# A nanobody against an Arthrobacter three-helix bundle

The target was a three-helix bundle dimerization domain-containing protein from Arthrobacter.

Target sequence: MTGEDEARALVAVINNLSERFPEMPRPDIESVVAEEHGNLNGGPVRDYVPLLVEHAAKKRLTKLAAEVRVSGGLSSVLARKQPAVDNP

Starting nanobody, numbered sequentially along the chain: EVQLVESGGGLVQPGGSLRLSCAASGGTIFLDIIGWFRQAPGKEREFVAAIDGDDGTTAYADSVKGRFTISADNSKNTAYLQMNSLKPEDTAVYYCAKSDGNSFTDWGQGTLVTVSS

Predicted starting complex, target first:
Amino acid sequence: MTGEDEARALVAVINNLSERFPEMPRPDIESVVAEEHGNLNGGPVRDYVPLLVEHAAKKRLTKLAAEVRVSGGLSSVLARKQPAVDNP
Amino acid sequence: EVQLVESGGGLVQPGGSLRLSCAASGGTIFLDIIGWFRQAPGKEREFVAAIDGDDGTTAYADSVKGRFTISADNSKNTAYLQMNSLKPEDTAVYYCAKSDGNSFTDWGQGTLVTVSS
């Protein structure tokens, strides 16, 4: 497996995860994938790296998406952080 | 803790086929990555194939692409490695392993595959 093949596989991972987590900004998905990929850079075996990266990123994004739903509900509430000052 | 037991190894002639099984107990494999590795005498352990039990995504070492197929049967909590067109260089002890997402942490005891005339 070449470095170009690995890089292409990681782009595919990012695209797949973007489809799975449409509520997540692509830069955040890219950051998670890059971090997980960096965790595996020391190993001599590269053939399974994209599979491990996608699996780890998917687990992490699942948790983040759940937290965003709780915080996103809070962020929707927090986007209205200041109740309209609707006093006379 | 998951316990992994390989089976299906044996002696086979070049060009032959074998199917290895990796039966898991003490946990499930269908939410995890299961891999097959092999180690020939005097060599380092090398990756053969892996499957994500959740979505069925696979990866293969270049040396086995087109000849080996990894699969999983979640109802039997078992992963399989179908090995076709076997060559003498495929001779090794084959290990299955389970990944936690970062590394392969649970390993079986291995099953010997000998490809010889």

Every structure and every verdict on binding here was computed, not measured.

## CDR2 and its neighbors

We began with D52K/A59G, and the predicted effect was strongly negative. In CDR2, the binder's Asp52 had made a hydrogen bond to the target's His55 and a salt bridge to its Lys58, while framework-adjacent Ala59 only grazed the surface. The variant had no reliable docked structure. Putting lysine opposite lysine was the likely trouble, although glycine may also have loosened the backbone.

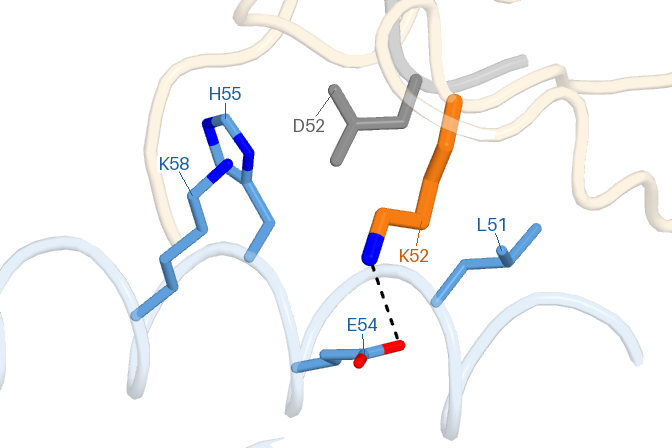
D52K beside the target's Leu51, Glu54, His55 and Lys58, with the old side chain gray, the new one orange and target residues blue. Only one of the repeated predictions is pictured each time, with dashes for its possible hydrogen bonds; the text follows the consensus of the predictions, so the two can differ.

I33D/T57R/S99L was less likely to bind, by the model, and could not be placed with confidence. The binder's Ile33, in CDR1, had rested against the target's Leu51, Leu52 and His55; Thr57 had leaned on that same Leu51, and CDR3's Ser99 had brushed Leu52. Burying aspartate against leucines should be costly, but any of the three mutations could have contributed.

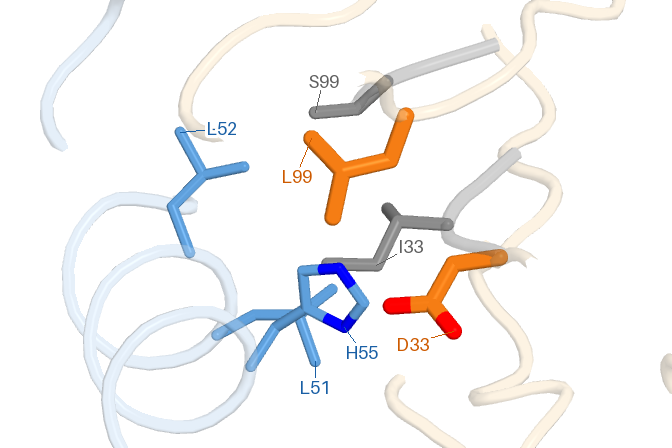
I33D and S99L with the target's Leu51, Leu52 and His55.

For D52I alone, the predicted effect was negative, again without a dependable pose. Isoleucine can form neither the hydrogen bond to the target's His55 nor the salt bridge to its Lys58, so this position appeared to need polar chemistry.

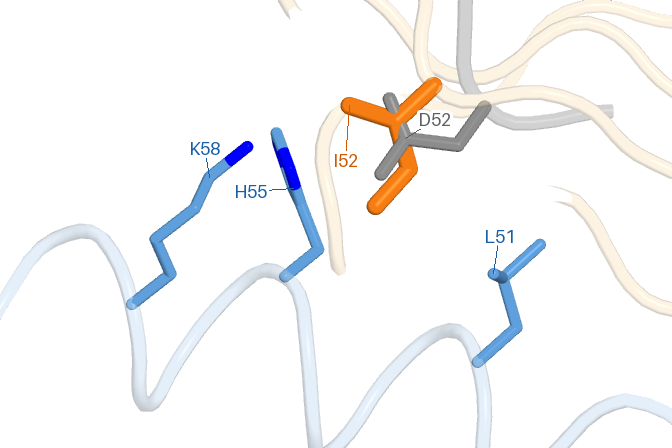
D52I with the target's Leu51, His55 and Lys58.

T57N had a positive predicted effect and became the incumbent, our best design so far. Where threonine had packed against the target's Leu51, asparagine hydrogen-bonded to its Glu54, and the binder's Ala59 settled onto the target's Tyr48. An amide is a natural donor to a carboxylate, which plausibly explained the gain.

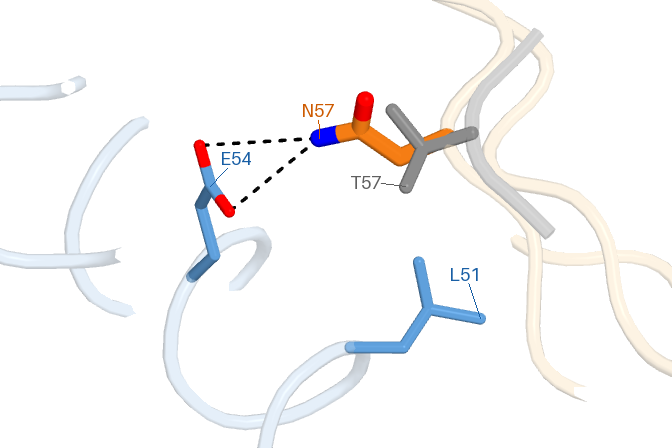
T57N with the target's Leu51 and Glu54.

## CDR1, CDR3 and the central helix

With L31D, the predicted effect was neutral, and the incumbent stayed. Leucine at this CDR1 position had hardly reached the target's His55; aspartate made a backbone hydrogen bond to it, and the binder's Asp32 paired with the target's Lys59. But the binder's Ala59 came off the target's Tyr48, perhaps cancelling the benefit.

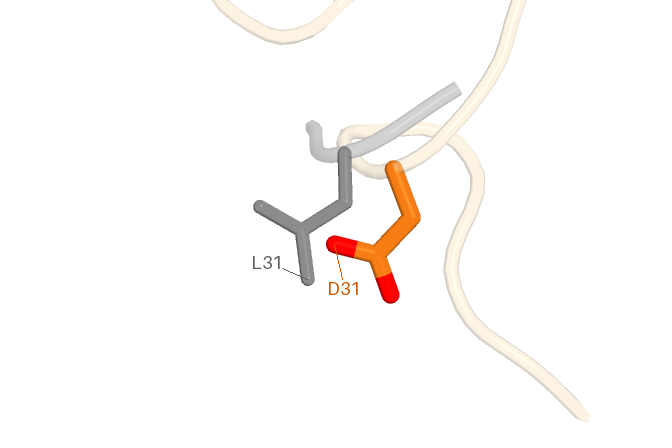
L31D, with no target residue near enough to draw.

By the model, D52E/F104L was far less likely to bind. No credible complex remained to show the binder's Asp52 contacts or the packing of CDR3's Phe104 on the target's Tyr48. Glutamate kept the charge but may have overshot its partners, while leucine gave up an aromatic face. We could not separate the two.

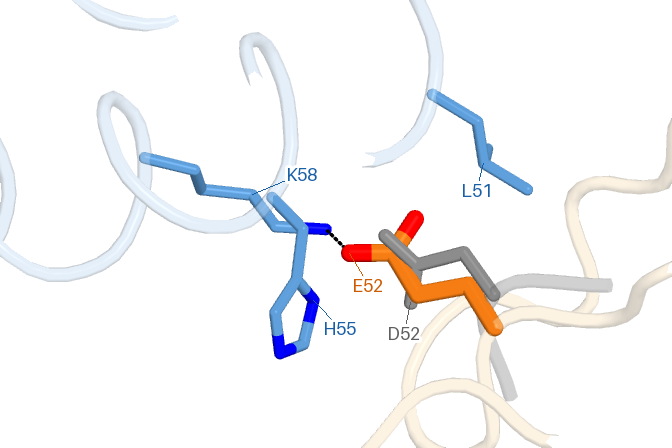
D52E with the target's Leu51, His55 and Lys58.

Next came I33V/S99N, which the model made more likely to bind, and both mutations were carried forward. Valine retained isoleucine's contacts with the target's Leu51, Leu52 and His55, and asparagine turned serine's glancing touch on Leu52 into real packing. A smaller side chain at one position and a larger one at the other may simply have fitted the helix better.

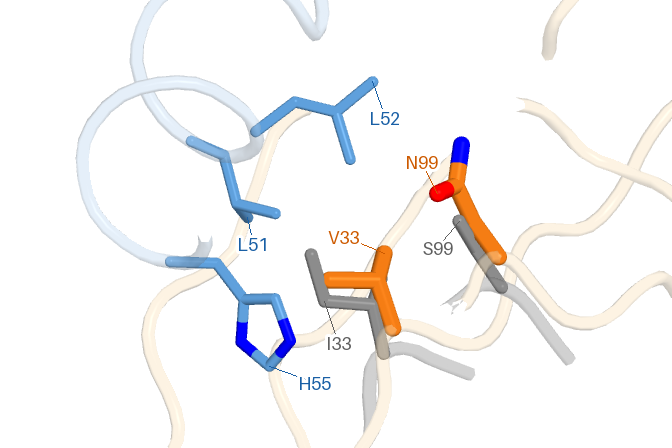
I33V and S99N with the target's Leu51, Leu52 and His55.

The predicted effect of D52E/F104Y/T105D was strongly negative, with no trustworthy pose. The binder's Thr105 had made no lasting contact, and tyrosine preserved the ring that had met the target's Tyr48. Suspicion therefore fell on Glu52, now shared by two collapsed complexes, although it was never tested alone.

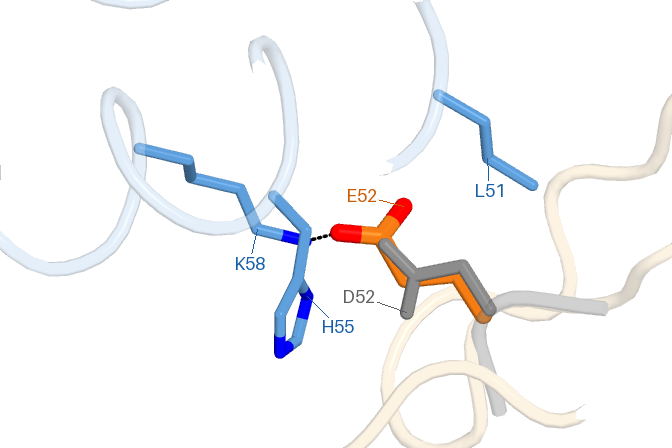
D52E with the target's Leu51, His55 and Lys58.

## The charged rim and the leucine patch

F30S/D55T took over as incumbent, with a positive predicted effect. The binder's position 30 stayed clear of the target throughout. Its Asp55 had bridged to the target's Lys58 but also sat near the target's Glu54; threonine removed that repulsion and only skimmed the lysine. The binder's Asn57 gained packing on the target's Leu51, while Asp52 lost its salt bridge. Relief from like charges may thus have outweighed the lost ion pairs, though Ser30 could have helped too.

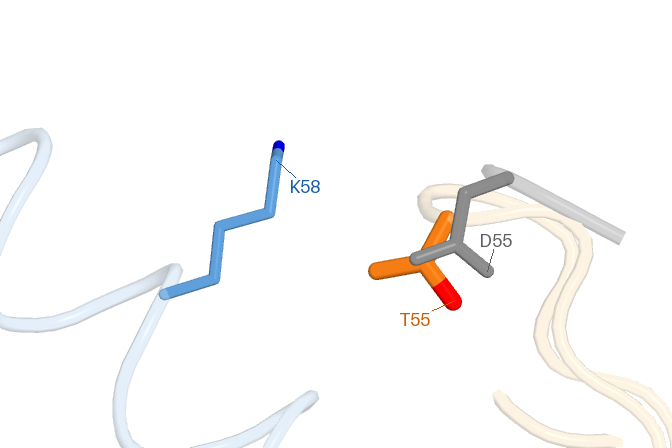
D55T with the target's Lys58.

V33L/N99D was much less likely to bind, by the model. Both binder positions lost their hold on the target's Leu52, with Leu33 keeping Leu51 and His55, and Asp99 merely grazing His55. The binder's framework Phe37 left the target's Tyr48, and Asp52 lost its packing. Salt bridges appeared from the binder's Asp52 and Asp54 to the target's Lys58 and Arg20, respectively, but seemed a poor exchange for a well-seated hydrophobic center.

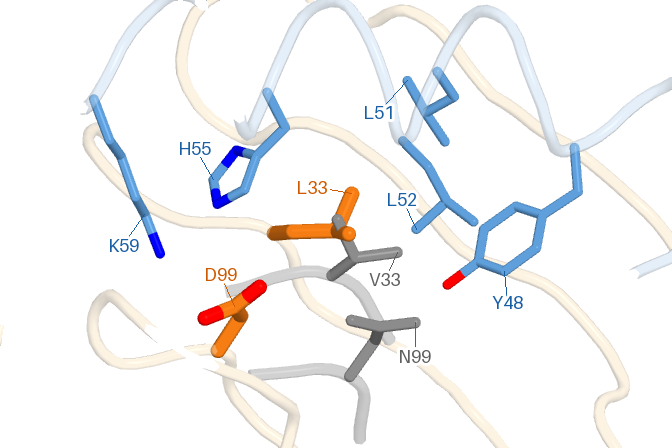
V33L and N99D with the target's Tyr48, Leu51, Leu52 and His55.

V33N on its own had a large negative predicted effect and left the docking uncertain. Asparagine is close to valine in size, so the likely problem was a polar amide where valine had covered the target's Leu51, Leu52 and His55. That fitted the earlier variant carrying aspartate here.

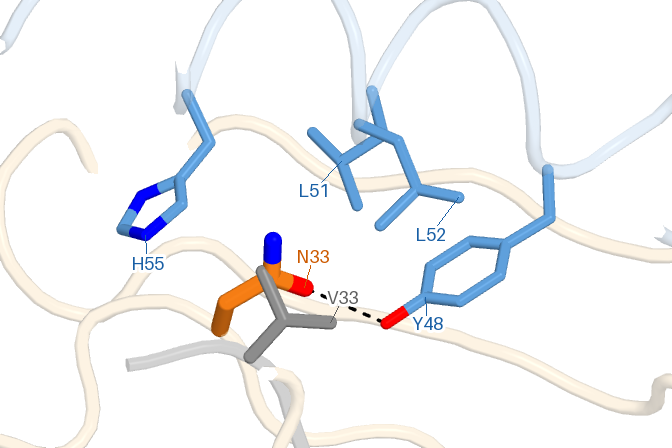
V33N with the target's Tyr48, Leu51, Leu52 and His55.

## The loop edges and Tyr48

L31D/N102H was about as likely to bind as the incumbent, by the model, and was not kept. The binder's Asp31 made a backbone hydrogen bond to the target's Lys59, while His102, in CDR3, lost asparagine's faint contact with the target's Asn39 and Leu40. The binder's Asp32, Asp52 and Asp54 gained salt bridges, but Asp52 lost packing and Asn57 its hydrogen bond, an apparently even trade.

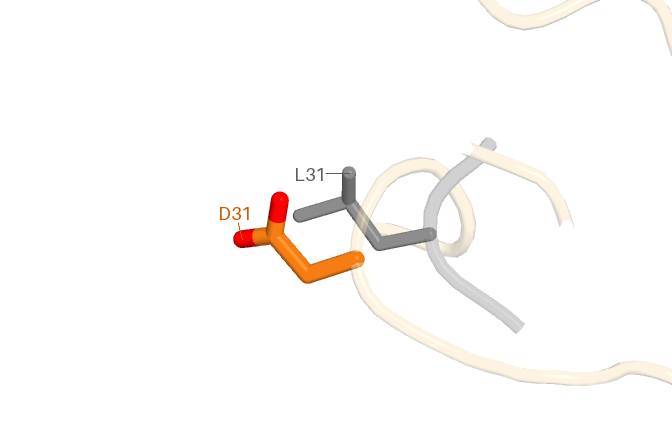
L31D, with no target residue within drawing range.

For I51N/F104L, the predicted effect was negative. The binder's position 51 lost a marginal contact with the target's Leu51, and Leu104 scarcely reached the target's Tyr48, where phenylalanine had packed. The binder's Thr55 picked up contacts with the target's Arg20 and Glu54, without rescuing the variant. The missing ring was a plausible cause, though Asn51 might also have unsettled CDR2.

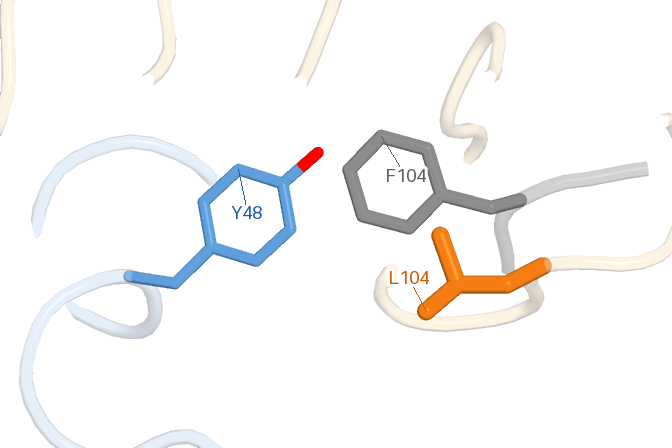
F104L with the target's Tyr48.

G56S/N102H made no appreciable predicted difference, so we kept the incumbent. Neither glycine nor serine at the binder's position 56 engaged the target. His102 now packed against the target's Asn39, but this peripheral contact seemed to count for little.

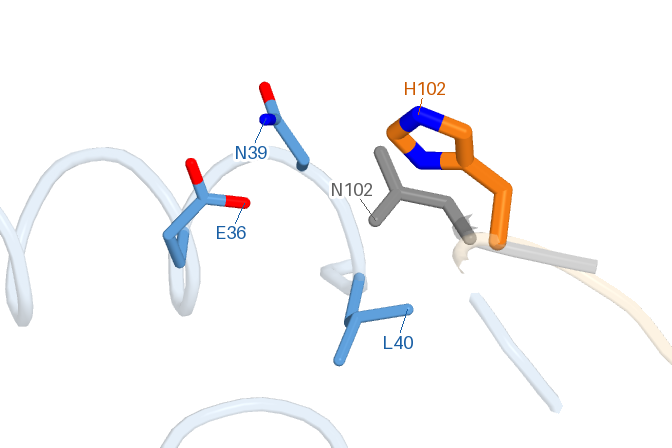
N102H with the target's Glu36, Asn39 and Leu40.

L31D returned alone on the current incumbent, had a neutral predicted effect, and was set aside. Its backbone again hydrogen-bonded to the target's His55, and the binder's Asp32, Asp52 and Asp54 bridged to the target's Lys59, Lys58 and Arg20. Meanwhile, the binder's Asp52 and Asn57 slipped off the target's Leu51. Exposed ion pairs compete with water, which may be why they only offset the lost packing.

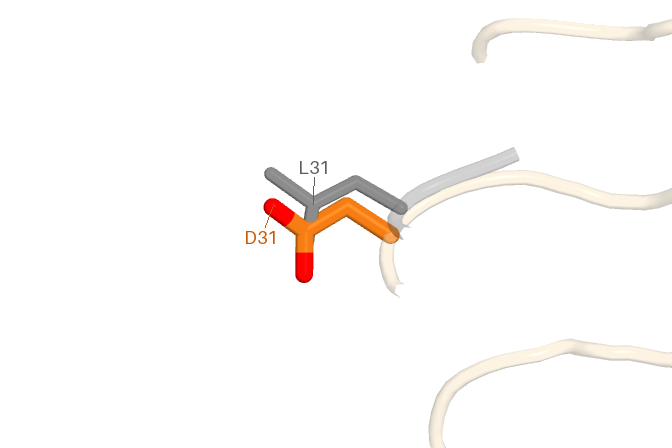
L31D, shown without target residues because none lay close enough.

## The flanks of the helix

N57W left the nanobody far less likely to bind, by the model. Tryptophan packed on the target's Val13, Leu51 and Glu54 but gave up asparagine's hydrogen bond to Glu54, while the binder's Asp52 and Asp54 gained salt bridges. These contacts did not explain so large a drop; perhaps the bulky ring crowded a site suited to a small amide.

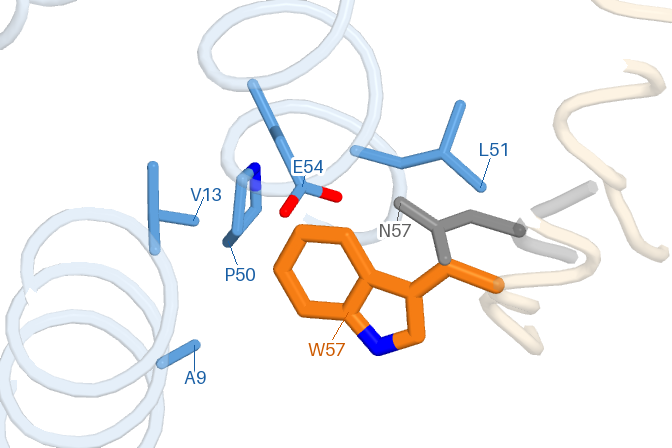
N57W with the target's Val13, Leu51 and Glu54.

The predicted effect of L31D/N99W/S103E was positive, and all three mutations entered the incumbent. The binder's Trp99 kept asparagine's contact with the target's Leu52 and extended to its Leu40. Asp31, like leucine before it, only brushed the target's His55, and position 103 still made no steady contact. Since L31D alone had been neutral, a large ring spanning two leucines was the likeliest explanation, though it was not isolated from Glu103.

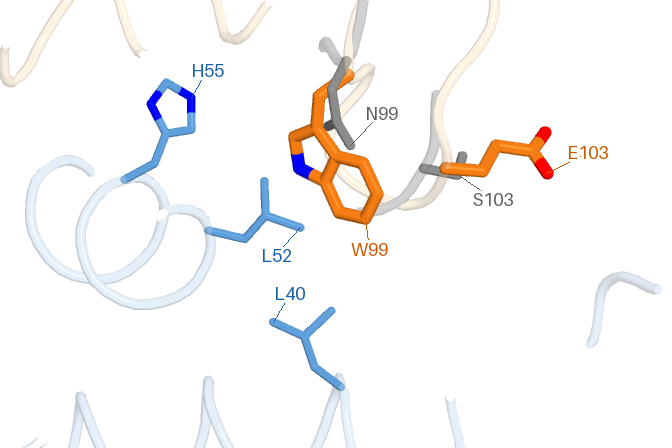
N99W and S103E with the target's Leu40, Leu52 and His55, the old binder laid onto the new pose.

With I51R/D54N, the predicted effect was negligible, and the incumbent held. The binder's Arg51 met the target's Leu51 as lightly as isoleucine had. Asn54 still packed on the target's Lys58 and replaced aspartate's salt bridge with hydrogen bonds, suggesting that a neutral polar partner could serve there.

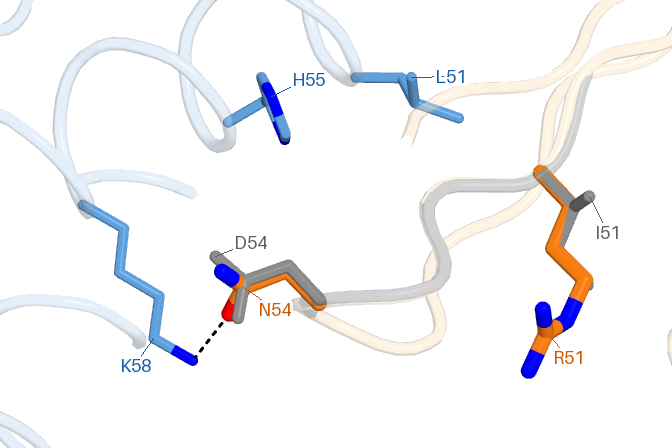
D54N and I51R with the target's Leu51, His55 and Lys58.

## The whole interface

The best design overall carried F30S/L31D/I33V/D55T/T57N/S99W/S103E. By the model, it was far more likely to bind than the starting nanobody, and its interface was predicted with confidence.

Final sequence: EVQLVESGGGLVQPGGSLRLSCAASGGTISDDVIGWFRQAPGKEREFVAAIDGDTGNTAYADSVKGRFTISADNSKNTAYLQMNSLKPEDTAVYYCAKWDGNEFTDWGQGTLVTVSS

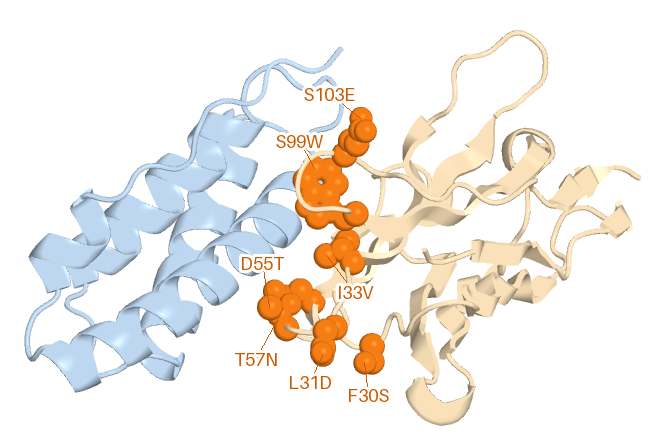
The final complex, with the target pale blue, the binder pale orange and side chains that differ from the start as orange spheres.

So what did this target want? The predictions favored close, nonpolar coverage of its Leu51, Leu52 and Tyr48. That meant a compact, branched side chain such as valine at binder position 33, and tryptophan at 99 reaching across to the target's Leu40. Around the target's Tyr48, the best design kept the binder's Phe37, Phe47, Ala59 and Phe104, although the first two were never varied.

At the rim, the predictions favored short polar side chains on the binder: Asp52 for the target's His55, Asn57 for its Glu54, and aspartate or asparagine at 54 for its Lys58, with uncharged threonine at 55.

They argued against polar residues at binder position 33, tryptophan at 57 and isoleucine at 52. Less certainly, because other mutations came along, they disfavored lysine or glutamate at 52, leucine at 33 or 104, and aspartate at 99. Extra salt bridges brought no predicted gain when they came at the expense of packing on the target's leucines.